# Tuning a minibinder against a MobA-like protein

The target is a MobA-like NTP transferase domain-containing protein from Verrucomicrobiota.

Target sequence: MNAAMIIHILAGGSSQRMGVDKRQLLLGGVVLPDWCRMTVESLDCKVNVIKEDLRKGHGPLGGVETGLMHSMNAFHLFLSCDMPFVSALTIKDLIAVIQDDQTIACMEGSGKRGFPLGLPGSLLPFVKNELDEGRRSLHSLFHHPKVTVLRWGKEDEVEAMNLNTQDEFDQAECRVRSGDLAPPITFRRADLIKLP

Starting binder: MVVIEYRRRLTPESEQELRRILEHLLANIRRLFPPEPELARELAEEFTRRARGVKTESQLDRFAQIVRFFYLAVAEARQ

Folding the sequences together gives this model.
Amino acid sequence: MNAAMIIHILAGGSSQRMGVDKRQLLLGGVVLPDWCRMTVESLDCKVNVIKEDLRKGHGPLGGVETGLMHSMNAFHLFLSCDMPFVSALTIKDLIAVIQDDQTIACMEGSGKRGFPLGLPGSLLPFVKNELDEGRRSLHSLFHHPKVTVLRWGKEDEVEAMNLNTQDEFDQAECRVRSGDLAPPITFRRADLIKLP
Amino acid sequence: MVVIEYRRRLTPESEQELRRILEHLLANIRRLFPPEPELARELAEEFTRRARGVKTESQLDRFAQIVRFFYLAVAEARQ
């Protein structure tokens, strides 16, 4: 029996970067955190939505601490609601790496390394120490002895899209409207030939 | 730190599934738009082009989602 995996959707943060509460933004008619939630529905993992960090104003590492507080005996995976296009397959494969190797693991795409990111709950003291020393960035985790980075190939660069600005959000909305992207509704591919 | 190139290329089974999905879709487009043959042709060409771009398992999942939403939209318009 492997220790449980808890998936945390980081839905906190300032609305000032885009002038709105990101938790209420609609992309293709679906609120932004629900893109992540719908993606992981098929993965049979406990899912938690983090709206506020325990240590406010402590960057993304503060969100990681907040999630880890749920259990030191579990594995944890963190998703950012700013990255709604990460696939269920990527998440499943990343979970496998974390559980099999008991390692910090994360994705890298378009030259940026970060979410999705996961680690064993037993690393909570390590994360607390990094925060106590004044570090705030996920990059502080990469000094740990056990880190695995999965780099997306060019074909899957869309998964690395990060919606931080209005322009980035508008481009994503345009792609959903044009049919290049779709909300991740759970269904079996075999059922497509039964429609209509 | 270990850095691994992550790419889930289509299996032969997934390639066959992609072809079946595309064939079914193209047959439905011809059946659903007989009074609008130019629209049907444009949709068929667009979906065929998108299917040619599918190289990974994640892209196949995404293509399947797009096909499903197309079917739902057509069904909603026709009752």

All structures and binding effects here are computed estimates that only experiments could confirm.

## Step 1

What happens when the starting binder takes asparagine in place of Gln59 and phenylalanine in place of Gln65?

Predicted binding is greatly reduced. The glutamines hydrogen-bond to the target backbone at Glu155 and Ile185, respectively. A phenylalanine side chain cannot make such a bond, which may matter, but the variant has no reliable modelled position to inspect. The starting binder remains the current lead.

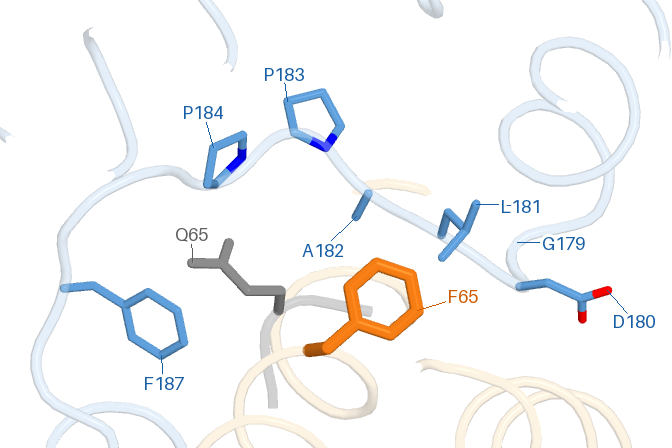
Phenylalanine (orange) in place of Gln65 (gray), overlaid on the earlier pose near target Pro183, Pro184 and Phe187 (blue). Here and below, any dashes link polar atoms that lie close in one sampled model; the discussion ignores those that don't recur across predictions.

## Step 2

How does the binder fare with histidine in place of Arg50, tyrosine in place of Gln59 and leucine in place of Phe69?

The predicted loss is large. In the current lead, Arg50 forms a salt bridge with target Asp180, Gln59 bonds to target Glu155, and Phe69 rests on target Ala182, Pro183 and Ile185. The variant cannot be placed reliably, so the cause stays open.

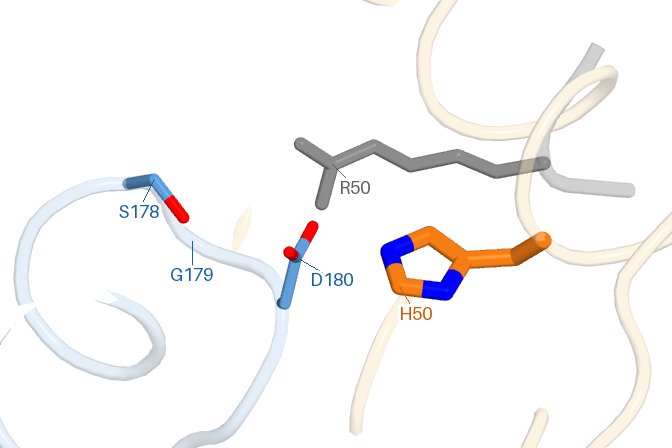
Histidine in place of Arg50, overlaid on the earlier pose beside target Ser178, Gly179 and Asp180.

## Step 3

What about isoleucine in place of Val2 and glutamate in place of Arg8?

Predicted binding is sharply reduced, and no convincing complex emerges. Binder Val2 pairs its backbone with target Val147 and Val149, while Arg8 forms a salt bridge with target Asp93. Glutamate could turn that attraction into repulsion, though either edit may contribute.

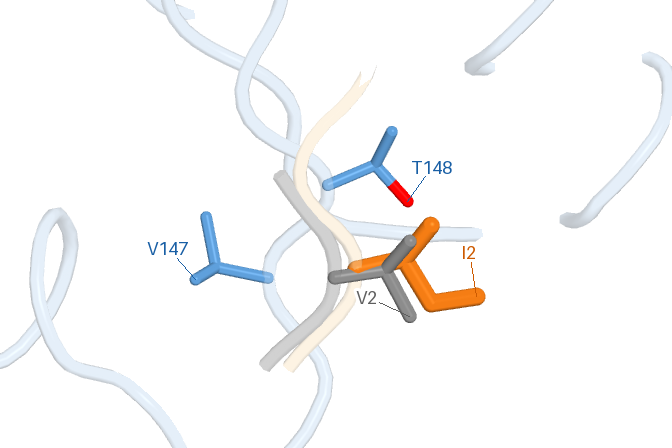
Isoleucine in place of Val2, beside target Val147 and Thr148.

## Step 4

What follows from arginine in place of Tyr6, leucine in place of Glu57 and lysine in place of Arg68?

They bring a large predicted loss. Binder Tyr6 nestles against target Met107, Leu150 and Trp152, Glu57 pairs with target Arg189, and Arg68 lies on target Phe187 and Leu192. A charge may suit the tyrosine's partly nonpolar site poorly, but the variant's placement is too uncertain to tell.

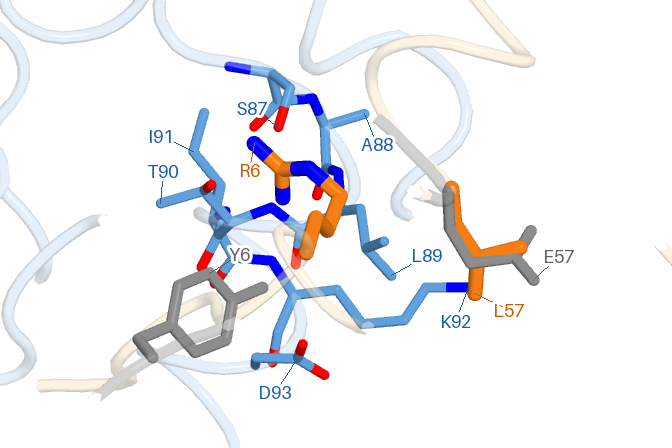
Arginine in place of Tyr6 and leucine in place of Glu57, overlaid on the earlier pose near target Leu89, Thr90 and Asp93.

## Step 5

What comes of glutamine in place of Glu5, asparagine in place of Arg7 and glutamine in place of Glu17?

Predicted binding is reduced. The original residues form salt bridges with target Arg151, Glu155 and Arg189, respectively. The neutral amides lose these, although binder Gln17 hydrogen-bonds to target Arg189. Charge pairing seems useful here, and new bonds elsewhere apparently do not compensate.

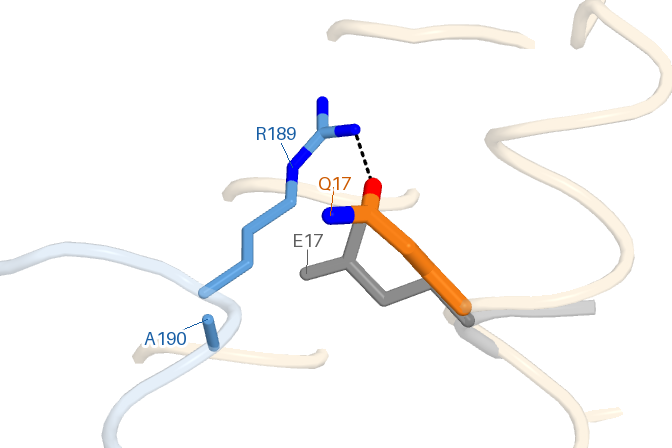
Glutamine in place of Glu17, near target Arg189 and Ala190.

## Step 6

How do valine in place of Glu5 and phenylalanine in place of Ser14 affect the design?

A large predicted loss results. Binder Val5 gives up the salt bridge to target Arg151, and Phe14 finds no lasting contact where serine grazed target Arg189. The binder also shifts, its strand pairing with the target in a different register. The glutamate may help hold that alignment.

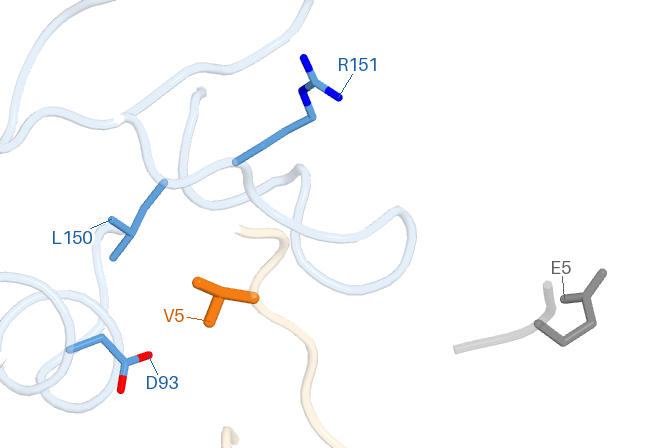
Valine in place of Glu5 near target Asp93, Leu150 and Arg151, with the old binder overlaid on the new pose.

## Step 7

What if the binder has tryptophan in place of Ile4 and tyrosine in place of Arg7?

This pair reduces predicted binding. Binder Trp4 keeps the strand's backbone bonds and the contact with target Leu150, but loses that with Thr148. Binder Tyr7 touches target Glu155 without arginine's salt bridge. The rings seem to add too little to replace what is lost.

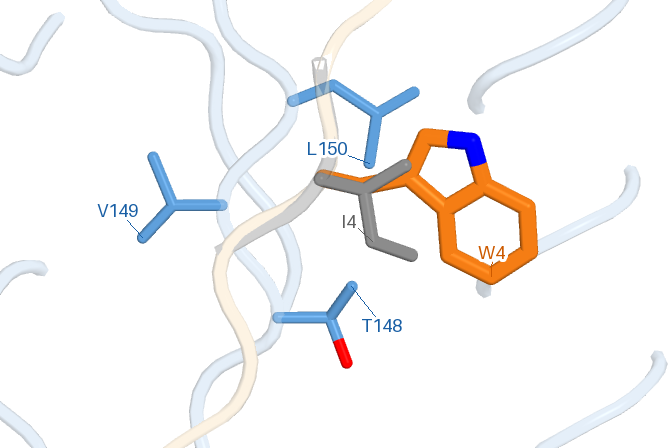
Tryptophan in place of Ile4, alongside target Thr148, Val149 and Leu150.

## Step 8

In the binder's third helix, what do histidine in place of Gln59, isoleucine in place of Ala64 and leucine in place of Val67 do?

They give a predicted loss. Histidine preserves glutamine's contacts with target Glu155. However, binder Ala64 touches target Phe187 and Arg189, and Val67 touches target Leu192, whereas neither replacement holds a steady contact. Perhaps this helix face has little room for extra bulk.

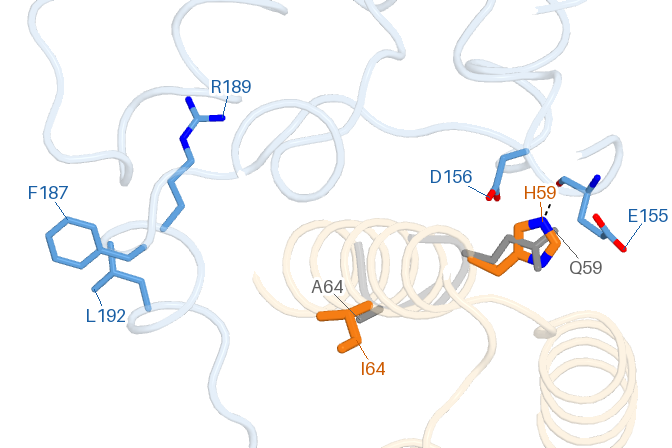
Histidine in place of Gln59 and isoleucine in place of Ala64, with target Glu155, Phe187 and Arg189.

## Step 9

Where do tyrosine in place of Met1 and isoleucine in place of Glu17 take the design?

Predicted binding is reduced. Binder Tyr1 gains a backbone bond to target Pro145 but loses methionine's packing against target Arg113, Phe142 and Val149. Binder Ile17 still touches target Arg189, without the salt bridge. Both methionine's flexibility and glutamate's charge may be missed.

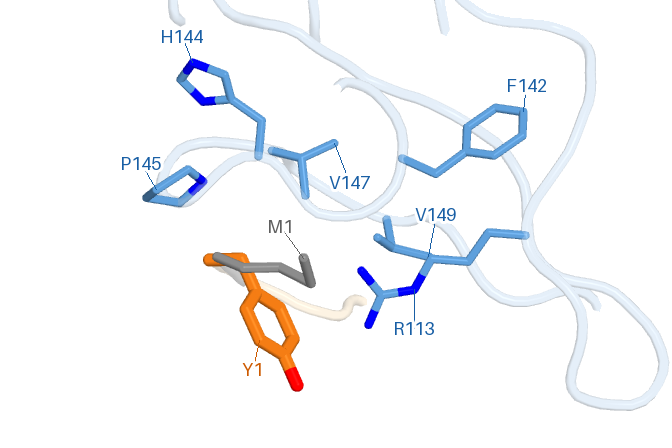
Tyrosine in place of Met1, near target Phe142, Pro145 and Val147.

## Step 10

What is the effect of methionine in place of His24 and histidine in place of Thr56?

The predicted loss is large, with no dependable bound structure. Binder His24, in the first helix, hydrogen-bonds to the target backbone at Ile193 and Leu195, while the binder's loop residue Thr56 bonds to target Asp156. Disturbing either polar anchor could be responsible.

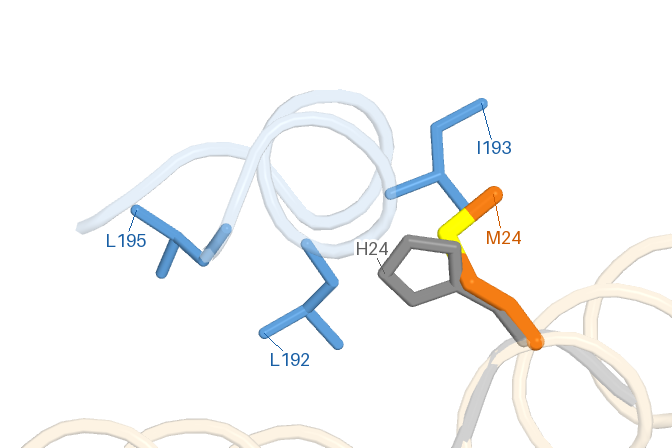
Methionine in place of His24, overlaid on the earlier pose beside target Leu192, Ile193 and Leu195.

## Step 11

How about glutamine in place of Glu17 together with lysine in place of Phe69?

Predicted binding is strongly reduced. Binder Gln17 again trades a salt bridge with target Arg189 for a hydrogen bond, and Lys69 loses the ring's packing on target Ala182, Pro183 and Ile185. That nonpolar patch probably suits a ring better than a charged chain, though the edits are not separated.

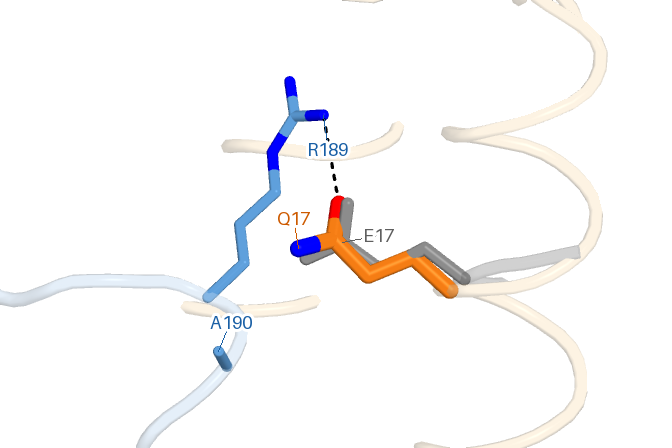
Glutamine in place of Glu17, beside target Arg189 and Ala190.

## Step 12

What happens with asparagine in place of Gln59 and asparagine in place of Gln65?

Predicted binding is improved, and this variant becomes the current lead. Binder Asn59 keeps the bond to the backbone of target Glu155 and adds one to Asp156. Binder Asn65 bonds to the target backbone at Pro183 rather than Ile185, and binder Arg62 now reaches target Phe85.

The shorter amides may fit these partners better. Step 1 differs only at position 65, so the predictions prefer asparagine to phenylalanine there, but either edit could drive the gain over the start.

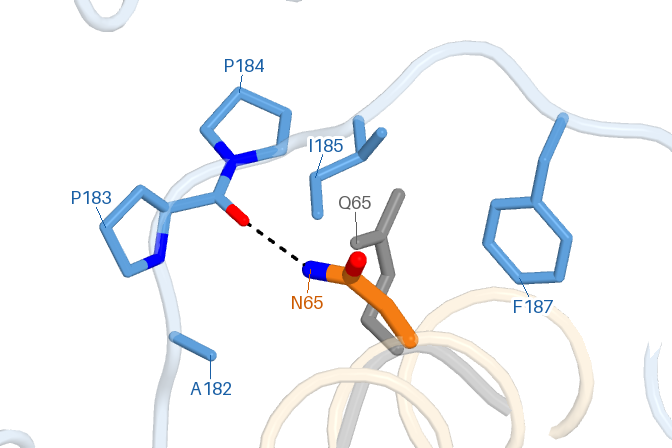
Asparagine in place of Gln65, near target Pro183, Ile185 and Phe187.

## Step 13

How does the current lead respond to histidine in place of Arg8 and glutamine in place of Asn59?

It suffers a large predicted loss. Binder His8 offers target Asp93 a hydrogen bond instead of a salt bridge, and Gln59 drops the bond to target Asp156. Both may count, as may lost packing at binder Met1 and Val3.

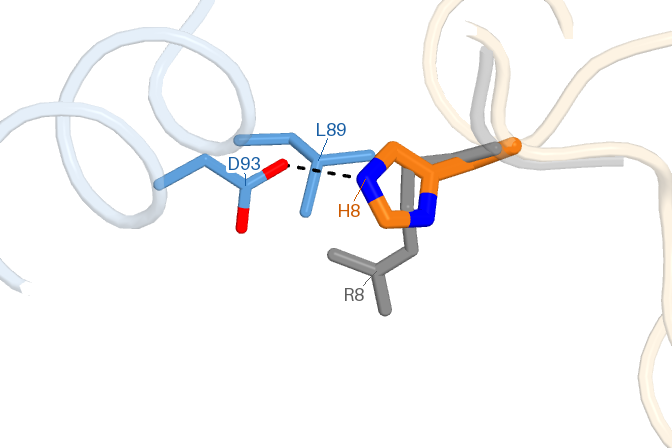
Histidine in place of Arg8, with target Leu89 and Asp93.

## Step 14

What results from isoleucine in place of Val2, methionine in place of Leu60 and alanine in place of Arg68?

Predicted binding is greatly reduced. In the current lead, Val2 pairs with the target strand, Leu60 touches target Arg189, and Arg68 spans target Ile185, Phe187 and Leu192. Alanine is probably too short to cover that patch, but there is no trustworthy pose to confirm this.

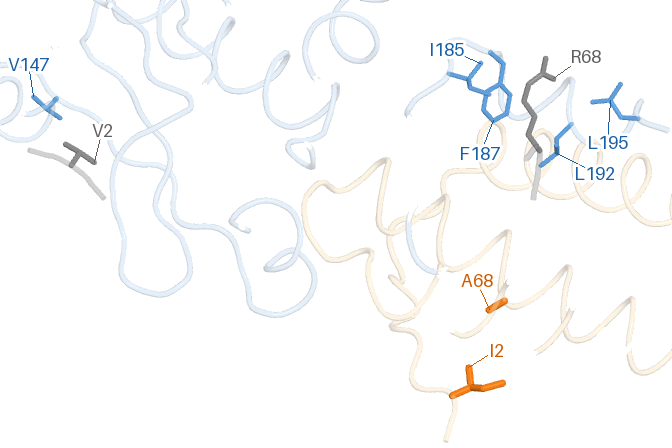
Isoleucine in place of Val2 and alanine in place of Arg68, overlaid on the earlier pose with target Val147, Phe187 and Leu192.

## Step 15

What do lysine in place of Val2, lysine in place of Arg50 and methionine in place of Arg68 bring?

They yield a predicted gain and are carried into the current lead. Binder Lys2 keeps the strand pairing and adds a salt bridge to target Asp101, while Lys50 preserves the one to target Asp180. Binder Met68 covers arginine's patch and also reaches target Leu195. The added charge pair and a long nonpolar chain on a hydrophobic surface are both plausible contributors.

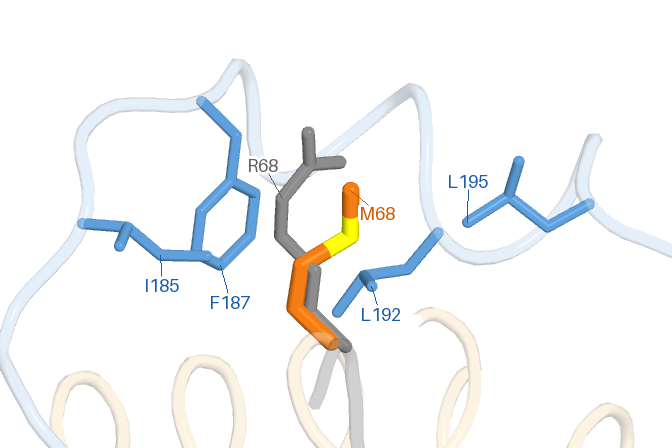
Methionine in place of Arg68, among target Ile185, Phe187, Leu192 and Leu195.

## Step 16

What about aspartate in place of Glu5 and histidine in place of Phe69?

Predicted binding is essentially unchanged, so the current lead stays. Binder Asp5 retains the salt bridge to target Arg151. Binder His69 keeps the packing on target Ala182, Pro183 and Ile185 and adds a bond to that proline's backbone. Preserving the charge and the ring appears sufficient.

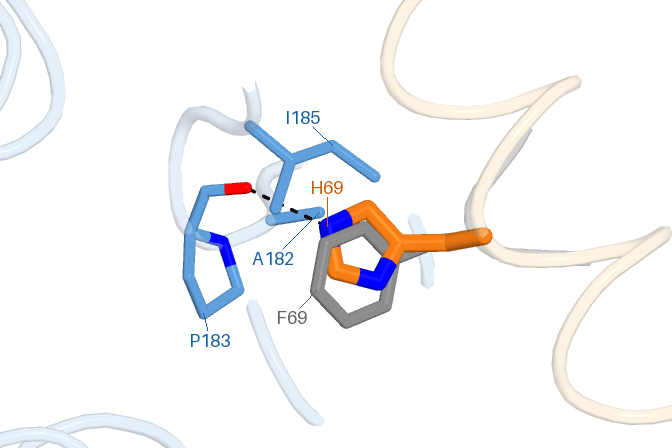
Histidine in place of Phe69, against target Ala182, Pro183 and Ile185.

## What this target wants

The best design comes from step 15 and carries Lys2, Lys50, Asn59, Asn65 and Met68, for a large predicted gain over the start.

Final binder: MKVIEYRRRLTPESEQELRRILEHLLANIRRLFPPEPELARELAEEFTRKARGVKTESNLDRFANIVMFFYLAVAEARQ

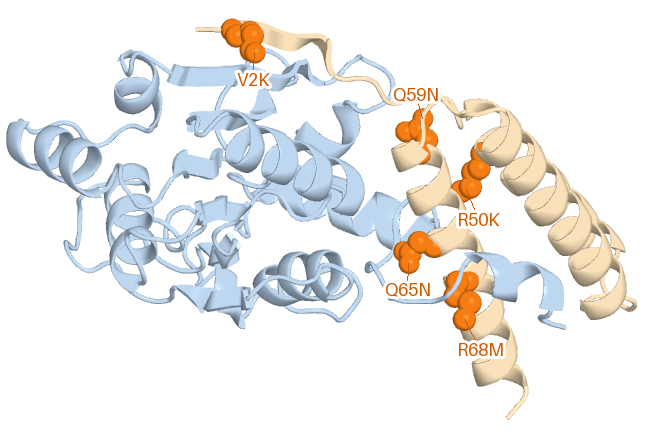
The final complex, with the target pale blue, the binder pale orange and side chains that differ from the start as orange spheres.

Because the edits come in groups, most preferences at single positions are inferences. The predictions favor a binder strand paired with target Val147 to Gly153, supported by flexible Met1, aliphatic Ile4 and aromatic Tyr6. They also favor complementary charges: positive at binder positions 2, 7, 8 and 50, facing target Asp101, Glu155, Asp93 and Asp180, and negative at 5 and 17, facing target Arg151 and Arg189.

In and between the binder's helices, they favor hydrogen-bonding side chains at 24 and 56 and short amides at 59 and 65. The target's nonpolar residues from Ala182 to Leu195 appear best met by a small binder residue at 64, a long nonpolar one at 68 and an aromatic ring at 69. The predictions argue against neutralizing or reversing the paired charges, adding bulk at 64, 65 and 67, shrinking 68 to alanine, or putting lysine at 69.